The surface this nanobody covers is a strand and a neighbouring helix, with their adjoining loops, on the molybdopterin synthase sulfur carrier subunit from Planctomycetaceae. All structures and binding effects described here are computed predictions, not measurements.

Target sequence: MNNTSTITIRLFATLREIVGQDQLTFLWHDGLTIAELKQTLLQTYPELEPQFKAIMMARNCSYCKEAQVLQPDDEIAFIPPVSGG

Starting nanobody: QVQLQESGGGLVQPGGSLRLSCAASGLTPSIDAMGWFRQAPGKEREFVAMIRWSDGSTDYADSVKGRFTISRDNGKNTVYLQMDSLKPEDTAVYYCAAGHRLLGLTNSERAYPSWGQGTQVTVSS

The two are predicted to dock like this:
């Protein structure tokens, strides 16, 4: 069924390399936060754990925090720290 | 903590039927996919079928399409695998698994952080 609301997760740099894709799709639900997306990614790809220690997050191109509540069709970017950062 | 308990396995003759059940407890909103996997002796565990709690959508491995039907009882947090027209090659330990809301990965074990202990299905004369 194509009526289901989703979130797009954008993966950059080392995250993209670990996951093997530049984006993932997450099925939205009421109350969904970025913290849940992070936990889901860590459970699915435990190799991401070192990168998530200093990760930056953006919702629709604006930096945000883990407690950010998400809406359907949001794009969430996980941005690892730049070298020398 | 998510806990999954399979039941309904056993010995059946070729062409017979079995119905597996998976009772789930401790489900969180982040768990939306329920799947069945199986592992035959000496082989890697393989995807069989999945269903979503949220919208009831399903997917099946090609080897079982038309013979197996996955279904759910939302009121009891239970999923079922109806297995008809069983063949000797269906012999395996069948595992129930609970997976995340990530799409496009539900045929992969990676999408399922929680697993039951397995139930043996043997199809033999």
């Amino acid at each position: 069924m194509n009526n289901t609301s989703t979130i797009t997760i954008r993966l950059f740099a080392t995250l993209r390399e670990i996951v093997g894709q530049d984006q993932l799709t997450f099925l939205w639900h009421d109350g969904l936060t970025i913290a849940e997306l992070k936990q889901t990614l860590l459970q699915t790809y435990p190799e991401l754990e070192p990168q998530f220690k200093a990760i930056m997050m953006a919702r629709n191109c604006s930096y945000c925090k883990e407690a950010q509540v998400l809406q359907p069709d949001d794009e969430i970017a996980f941005i690892p720290p730049v070298s020398g950062g | 903590q998510v806990q999954l308990q399979e039941s309904g396995g056993g010995l059946v003759q070729p062409g017979g039927s079995l119905r597996l059940s998976c009772a789930a407890s401790g489900l969180t909103p982040s768990i939306d996919a329920m799947g069945w996997f199986r592992q035959a002796p000496g082989k890697e565990r393989e995807f069989v079928a999945m269903i979503r709690w949220s919208d009831g959508s399903t997917d099946y491995a090609d080897s079982v399409k038309g013979r197996f039907t996955i279904s759910r009882d939302n009121g009891k947090n239970t999923v079922y695998l109806q297995m008809d027209s069983l063949k000797p090659e269906d012999t395996a330990v069948y595992y129930c698994a609970a997976g995340h809301r990530l799409l496009g990965l539900t045929n992969s074990e990676r999408a399922y952080p929680s697993w039951g202990q397995g139930t043996q299905v043997t199809v033999s004369s």

Numbering runs sequentially along each chain, not by an antibody scheme. At the start, binder Arg101 and Leu103 in CDR3 make backbone hydrogen bonds to Leu27 and Thr25 of the target strand, and binder Leu102 lies between strand and helix. Binder His100 and Arg110, along with Ser30 in CDR1, meet the helical side. Each design modifies the best sequence so far, called the parent sequence.

Changing binder Arg101 to Thr is predicted to be severely damaging. The arginine lies against target Phe26, Leu27 and His29 and hydrogen bonds to the backbone of Leu27 and Trp28. Threonine is probably too short to do the same, and the design has no reliable binding pose.

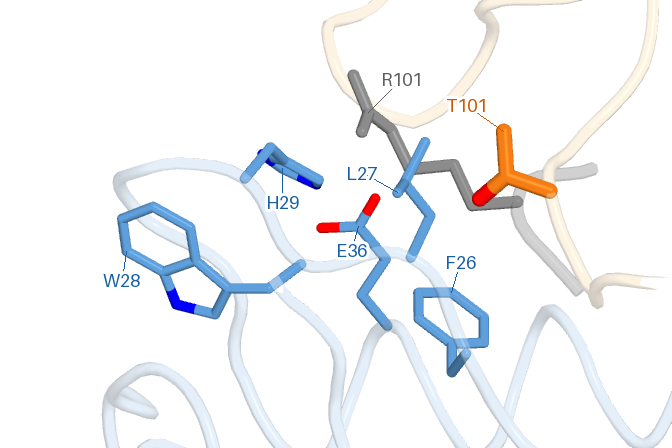
Binder Arg101 to Thr near target Phe26, Leu27, Trp28 and His29, with the old side chain gray, the new one orange and target residues blue. These views use one predicted model apiece and draw its polar contacts as dashes; the text goes by what most predictions agree on, which may be fewer bonds.

Binder Ser54 to Thr, together with Arg110 to Leu, has a strongly negative predicted effect. Ser54 in CDR2 only grazes target Leu27, whereas Arg110 contacts target Thr44 and Tyr45, bonds to the Thr44 backbone and forms a salt bridge with Glu47. The complex becomes uncertain. Losing those polar interactions is the likelier cause, although neither replacement is tested alone.

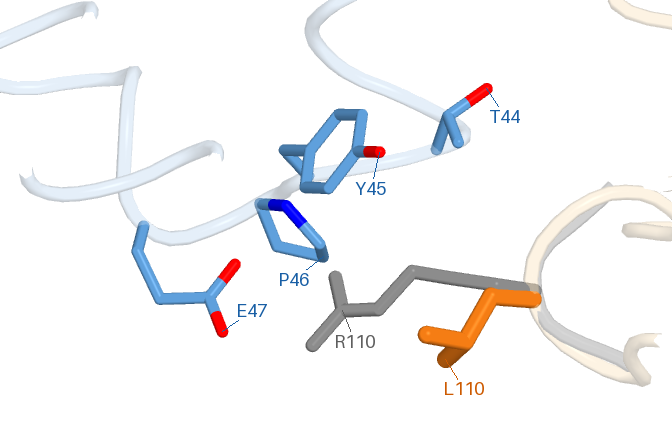
Binder Arg110 to Leu, overlaid on the parent pose, near target Thr44, Tyr45, Pro46 and Glu47.

For binder Leu102 to Thr, the predicted effect is strongly negative. Leucine bridges target Leu24 and Phe26 on the strand and Thr40 and Thr44 on the helix. A smaller, more polar side chain presumably fills this space poorly, and no dependable pose emerges.

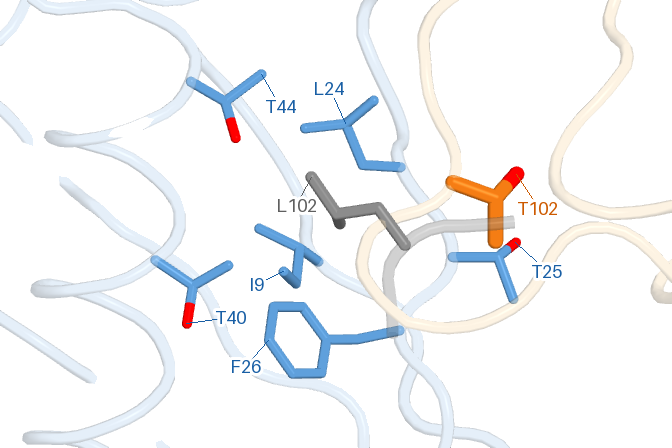
Binder Leu102 to Thr among target Leu24, Phe26, Thr40 and Thr44.

Binder Arg101 to Ile is predicted to be highly damaging. Isoleucine offers hydrophobic surface to target Phe26 and Leu27, but its side chain cannot hydrogen bond to the target backbone. That may be why the nanobody can no longer be placed with confidence.

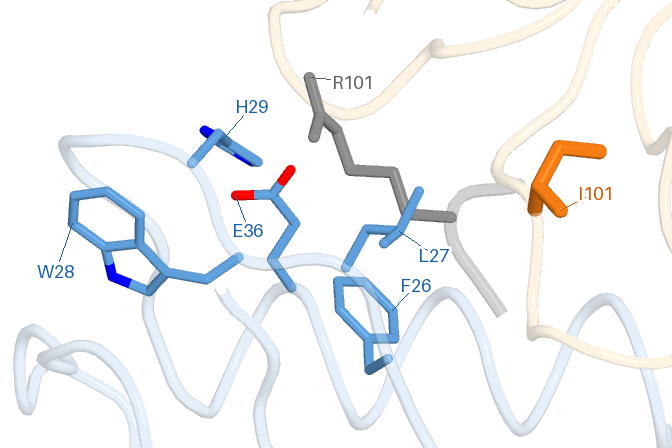
Binder Arg101 to Ile beside target Phe26, Leu27, Trp28 and His29.

Combining binder His100 to Pro with Leu103 to Ile has a large negative predicted effect. His100 touches target Thr40 and bonds to Thr44, while Leu103 pairs with target Thr25; the new design has no settled pose. Proline could distort the loop, or isoleucine's branching could disturb its fit, but their contributions cannot be separated.

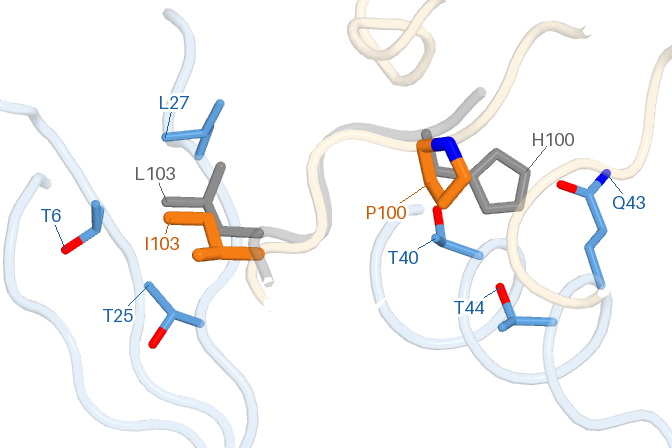
Binder His100 to Pro and Leu103 to Ile with target Thr25, Leu27, Thr40 and Thr44.

The replacement of binder Leu102 to Asn is predicted to be very damaging. Asparagine is close to leucine in shape, but would put a polar amide against target Leu24 and Phe26. No convincing complex results, which suggests that this site needs hydrophobic character.

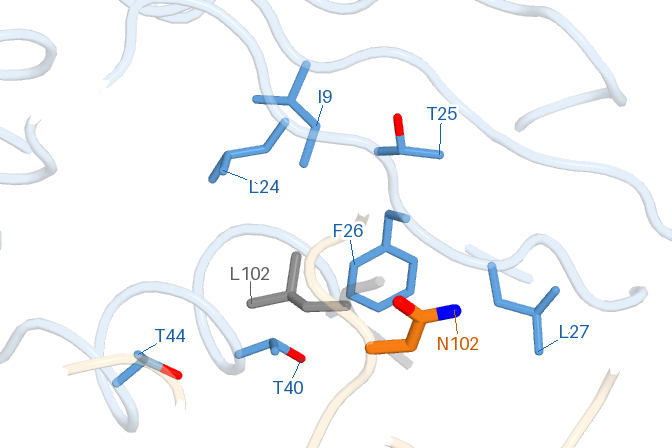
Binder Leu102 to Asn among target Leu24, Phe26, Thr40 and Thr44.

In CDR2, binder Arg52 to Asn has a strongly negative predicted effect. The arginine only brushes target Leu27, so direct contacts do not explain why the pose becomes unreliable. It might instead support the binder's own loops.

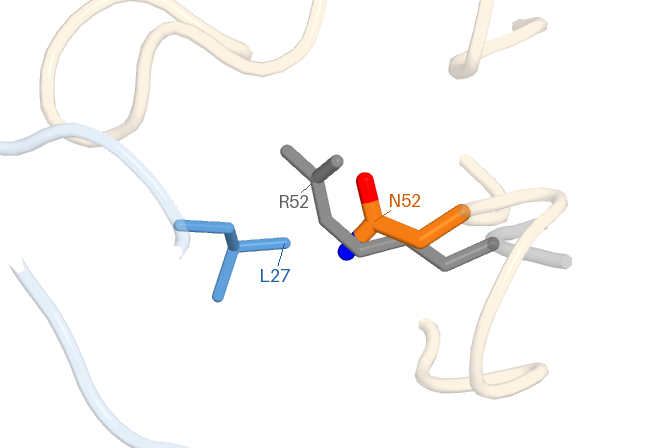
Binder Arg52 to Asn near target Leu27.

Binder Thr106 to His, in CDR3, is predicted to be advantageous, and it enters the parent sequence. Neither residue makes a persistent contact with the target, so the interface offers no direct explanation for the gain.

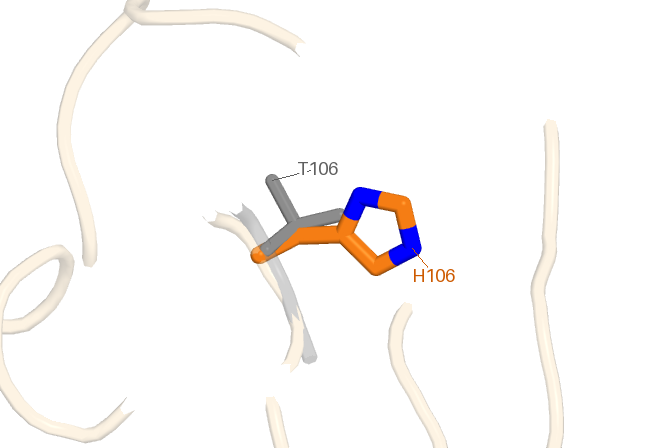
Binder Thr106 to His, with no target residue close enough to be drawn.

With binder Leu103 to Phe, the predicted effect is sharply negative. In the current parent sequence, leucine rests against target Thr25 and Leu27 while its backbone bonds to Thr25. The phenylalanine design lacks a trustworthy pose, perhaps because the larger, rigid ring cannot fit without upsetting that pairing.

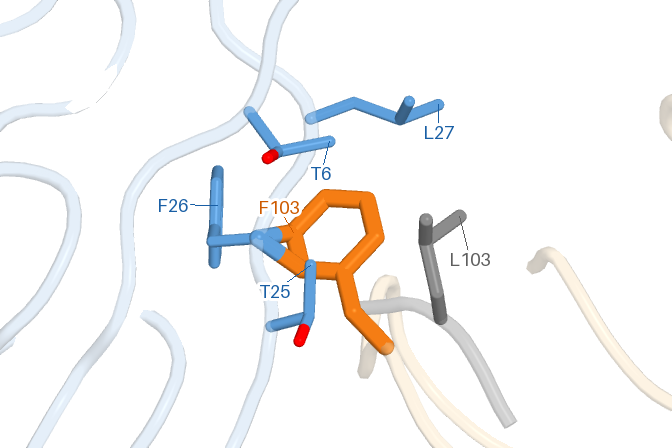
Binder Leu103 to Phe beside target Thr6, Thr25, Phe26 and Leu27.

Changing binder His100 to Thr has a positive predicted effect and is carried forward. Histidine contacts target Thr40 and Thr44 and hydrogen bonds to the latter, whereas threonine keeps only the Thr40 contact. That hydrogen bond therefore seems dispensable, and a compact side chain may sit more easily against the helix.

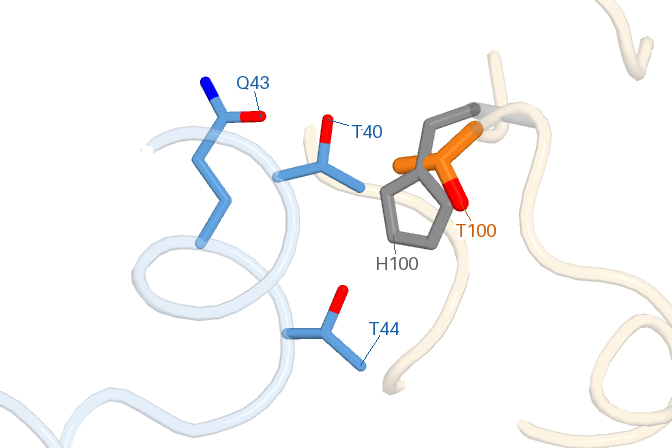
Binder His100 to Thr near target Thr40, Gln43 and Thr44.

Binder Leu102 to Val is predicted to be severely damaging, and it leaves the binding mode unresolved. Valine is hydrophobic but shorter, and probably cannot span from target Leu24 and Phe26 to Thr40 and Thr44. Taken with threonine and asparagine, it suggests that the site needs both reach and a nonpolar surface.

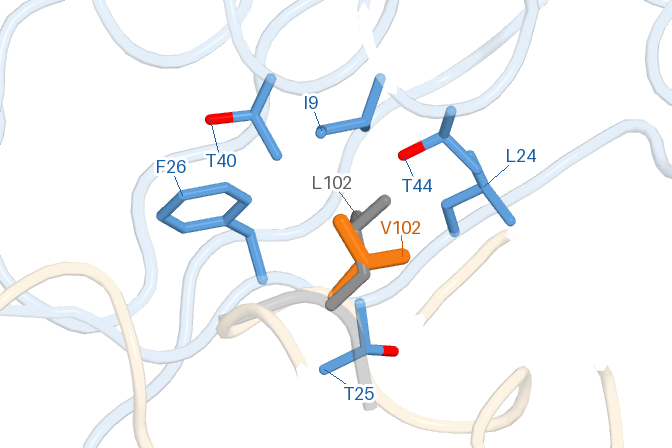
Binder Leu102 to Val among target Leu24, Phe26, Thr40 and Thr44.

The predicted effect of binder Arg101 to Lys is strongly negative. Lysine keeps the backbone pairing and the contacts with target Phe26, Leu27 and His29, but its side chain bonds to His29 instead of the Leu27 and Trp28 backbone. Binder Ssixty-free contact is also affected: Ser30 no longer rests against target Glu36. Positive charge is apparently insufficient, which points to the hydrogen bonding geometry of arginine's flat guanidinium group.

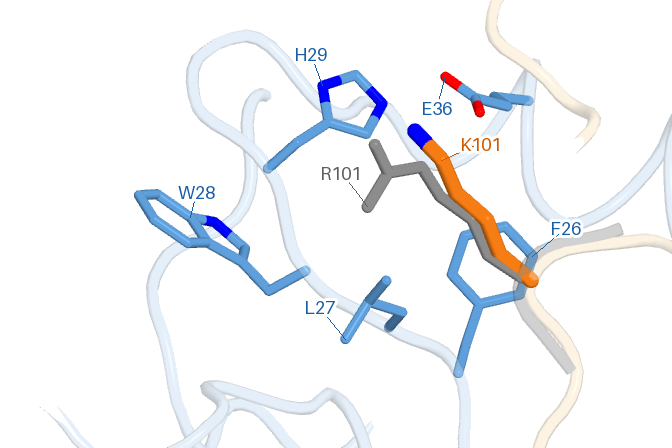
Binder Arg101 to Lys beside target Phe26, Leu27, Trp28 and His29.

Binder Asp55 to Phe, in CDR2, is predicted to be tolerated. Aspartate hardly reaches target Asn2, while phenylalanine lies against target Thr4 and Leu27, and binder Asp32 also gains contact with Leu27. The added packing brings no clear predicted benefit, so the parent sequence stays as it is.

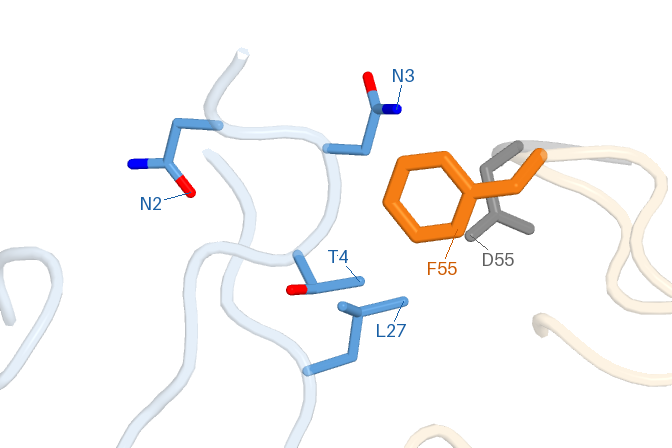
Binder Asp55 to Phe near target Asn2, Asn3, Thr4 and Leu27.

For binder Asp55 to Ala, the predicted effect is about neutral, and the replacement is not kept. The marginal contact with target Asn2 disappears. Since acidic, aromatic and small residues fare alike, this position seems to contribute little.

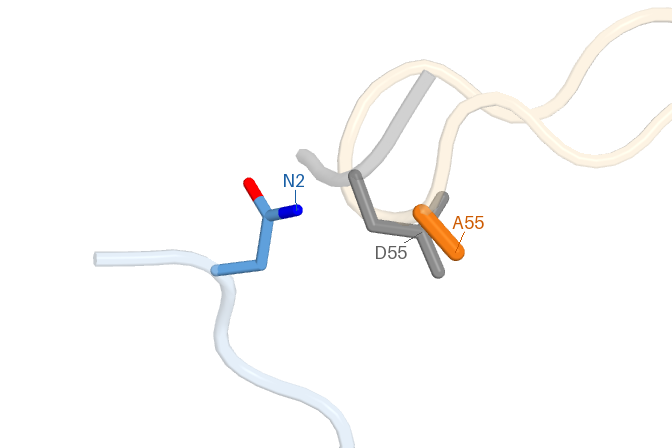
Binder Asp55 to Ala near target Asn2.

Pairing binder Arg101 to Met with Pro113 to Gln is predicted to be highly damaging. The design removes both the guanidinium that bonds to the target backbone and the CDR3 proline that leans on target Gln43. Its placement on the target is uncertain, and either replacement could be responsible.

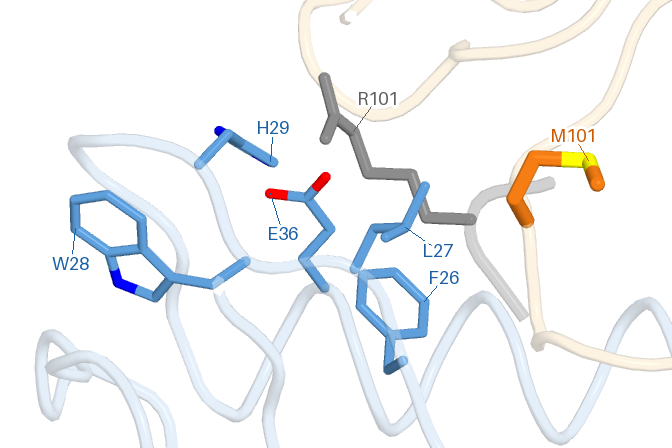
Binder Arg101 to Met beside target Phe26, Leu27, Trp28 and His29.

On its own, binder Arg101 to Met has a large negative predicted effect, again without a credible pose, so the proline replacement is not needed to account for the previous result. Methionine is long and flexible, but cannot donate side-chain hydrogen bonds to target Leu27 and Trp28, which is probably what matters.

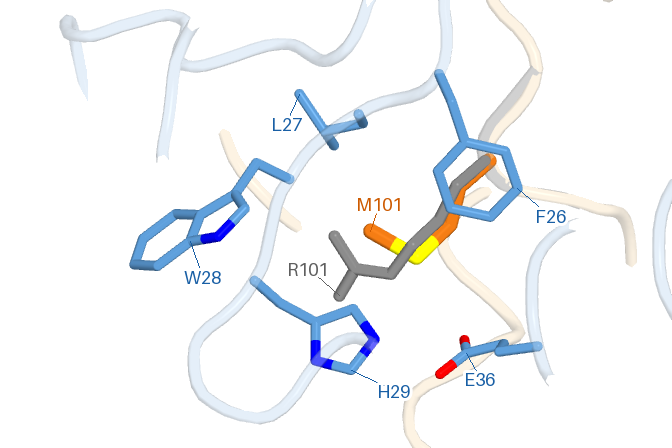
Binder Arg101 to Met with target Phe26, Leu27, Trp28, His29 and Glu36.

A design with binder Thr100 to Tyr and Arg101 to Gly is predicted to be very damaging. Tyrosine keeps the target Thr40 contact and adds packing and a hydrogen bond at Gln43, while glycine retains only the backbone pairing with target Leu27. Binder Asp32 gains contact with Leu27, but binder Leu102 loses target Leu24. The missing arginine is the likely cause, although tyrosine's own effect is unknown.

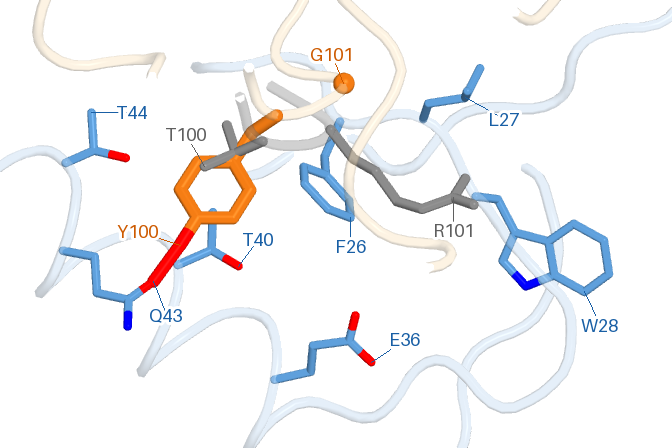
Binder Thr100 to Tyr and Arg101 to Gly with target Phe26, Leu27, Thr40 and Gln43.

In CDR1, binder Ser30 to Asp has a negative predicted effect. Serine sits against target Glu36, whereas aspartate only skims Glu36 and Gln43. Repulsion between the neighbouring carboxylates is a plausible reason.

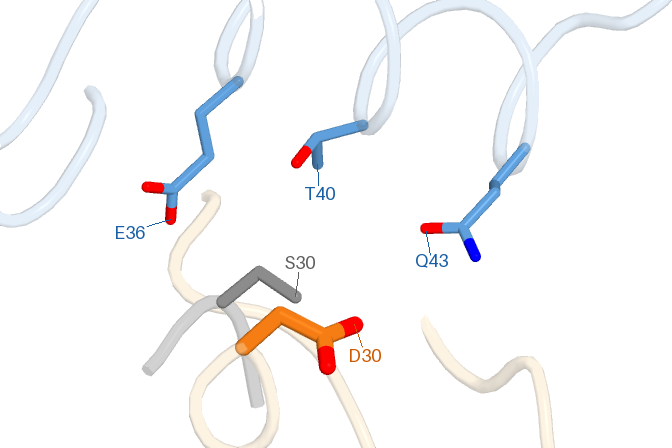
Binder Ser30 to Asp near target Glu36, Thr40 and Gln43.

Binder Thr100 to Asn with Ser108 to Leu is predicted to be advantageous, and both join the parent sequence. Asparagine keeps the target Thr40 contact and adds hydrogen bonds to Gln43 and Thr44. Binder Arg110 gains a backbone hydrogen bond to Gln43, while binder Ser30 loses its contact with target Glu36. Position 108 has no lasting target contact before or after, so the new bonds are an attractive explanation, but neither replacement can be credited alone.

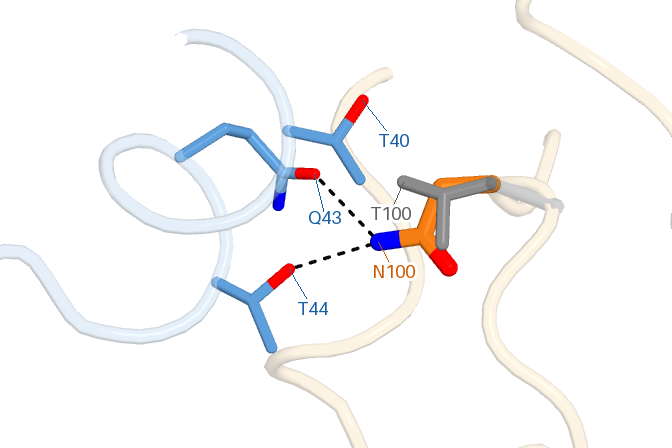
Binder Thr100 to Asn near target Thr40, Gln43 and Thr44.

This design is the best overall, differing from the start by His100 to Asn, Thr106 to His and Ser108 to Leu. Their combined predicted effect is strongly positive, and the interface is modelled with confidence.

Final nanobody: QVQLQESGGGLVQPGGSLRLSCAASGLTPSIDAMGWFRQAPGKEREFVAMIRWSDGSTDYADSVKGRFTISRDNGKNTVYLQMDSLKPEDTAVYYCAAGNRLLGLHNLERAYPSWGQGTQVTVSS

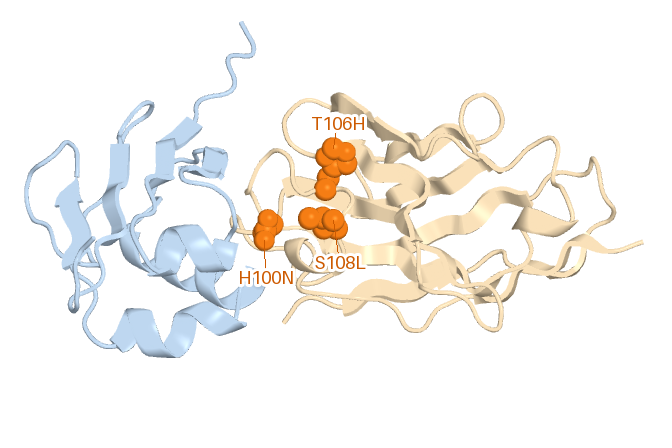
The final complex, with the target pale blue, the binder pale orange and side chains that differ from the start as orange spheres.

Against this target, the predictions favor a CDR3 that pairs its backbone with target Thr25 and Leu27 and presents Arg101, Leu102 and Leu103. Arginine supplies hydrogen bonds to the target backbone, Leu102 provides a nonpolar bridge between strand and helix, and Leu103 lies along the strand. On the helical side, they favor a compact polar residue at binder position 100, either threonine or asparagine (the latter seen only with Leu108), and probably Arg110 opposite target Glu47. Binder Arg52 and His106 are preferred for reasons the contacts do not reveal, while position 55 accepts varied side chains. The predictions argue against replacing binder Arg101, even with lysine, and against a shorter or polar residue at 102, phenylalanine at 103, or aspartate at 30 beside target Glu36.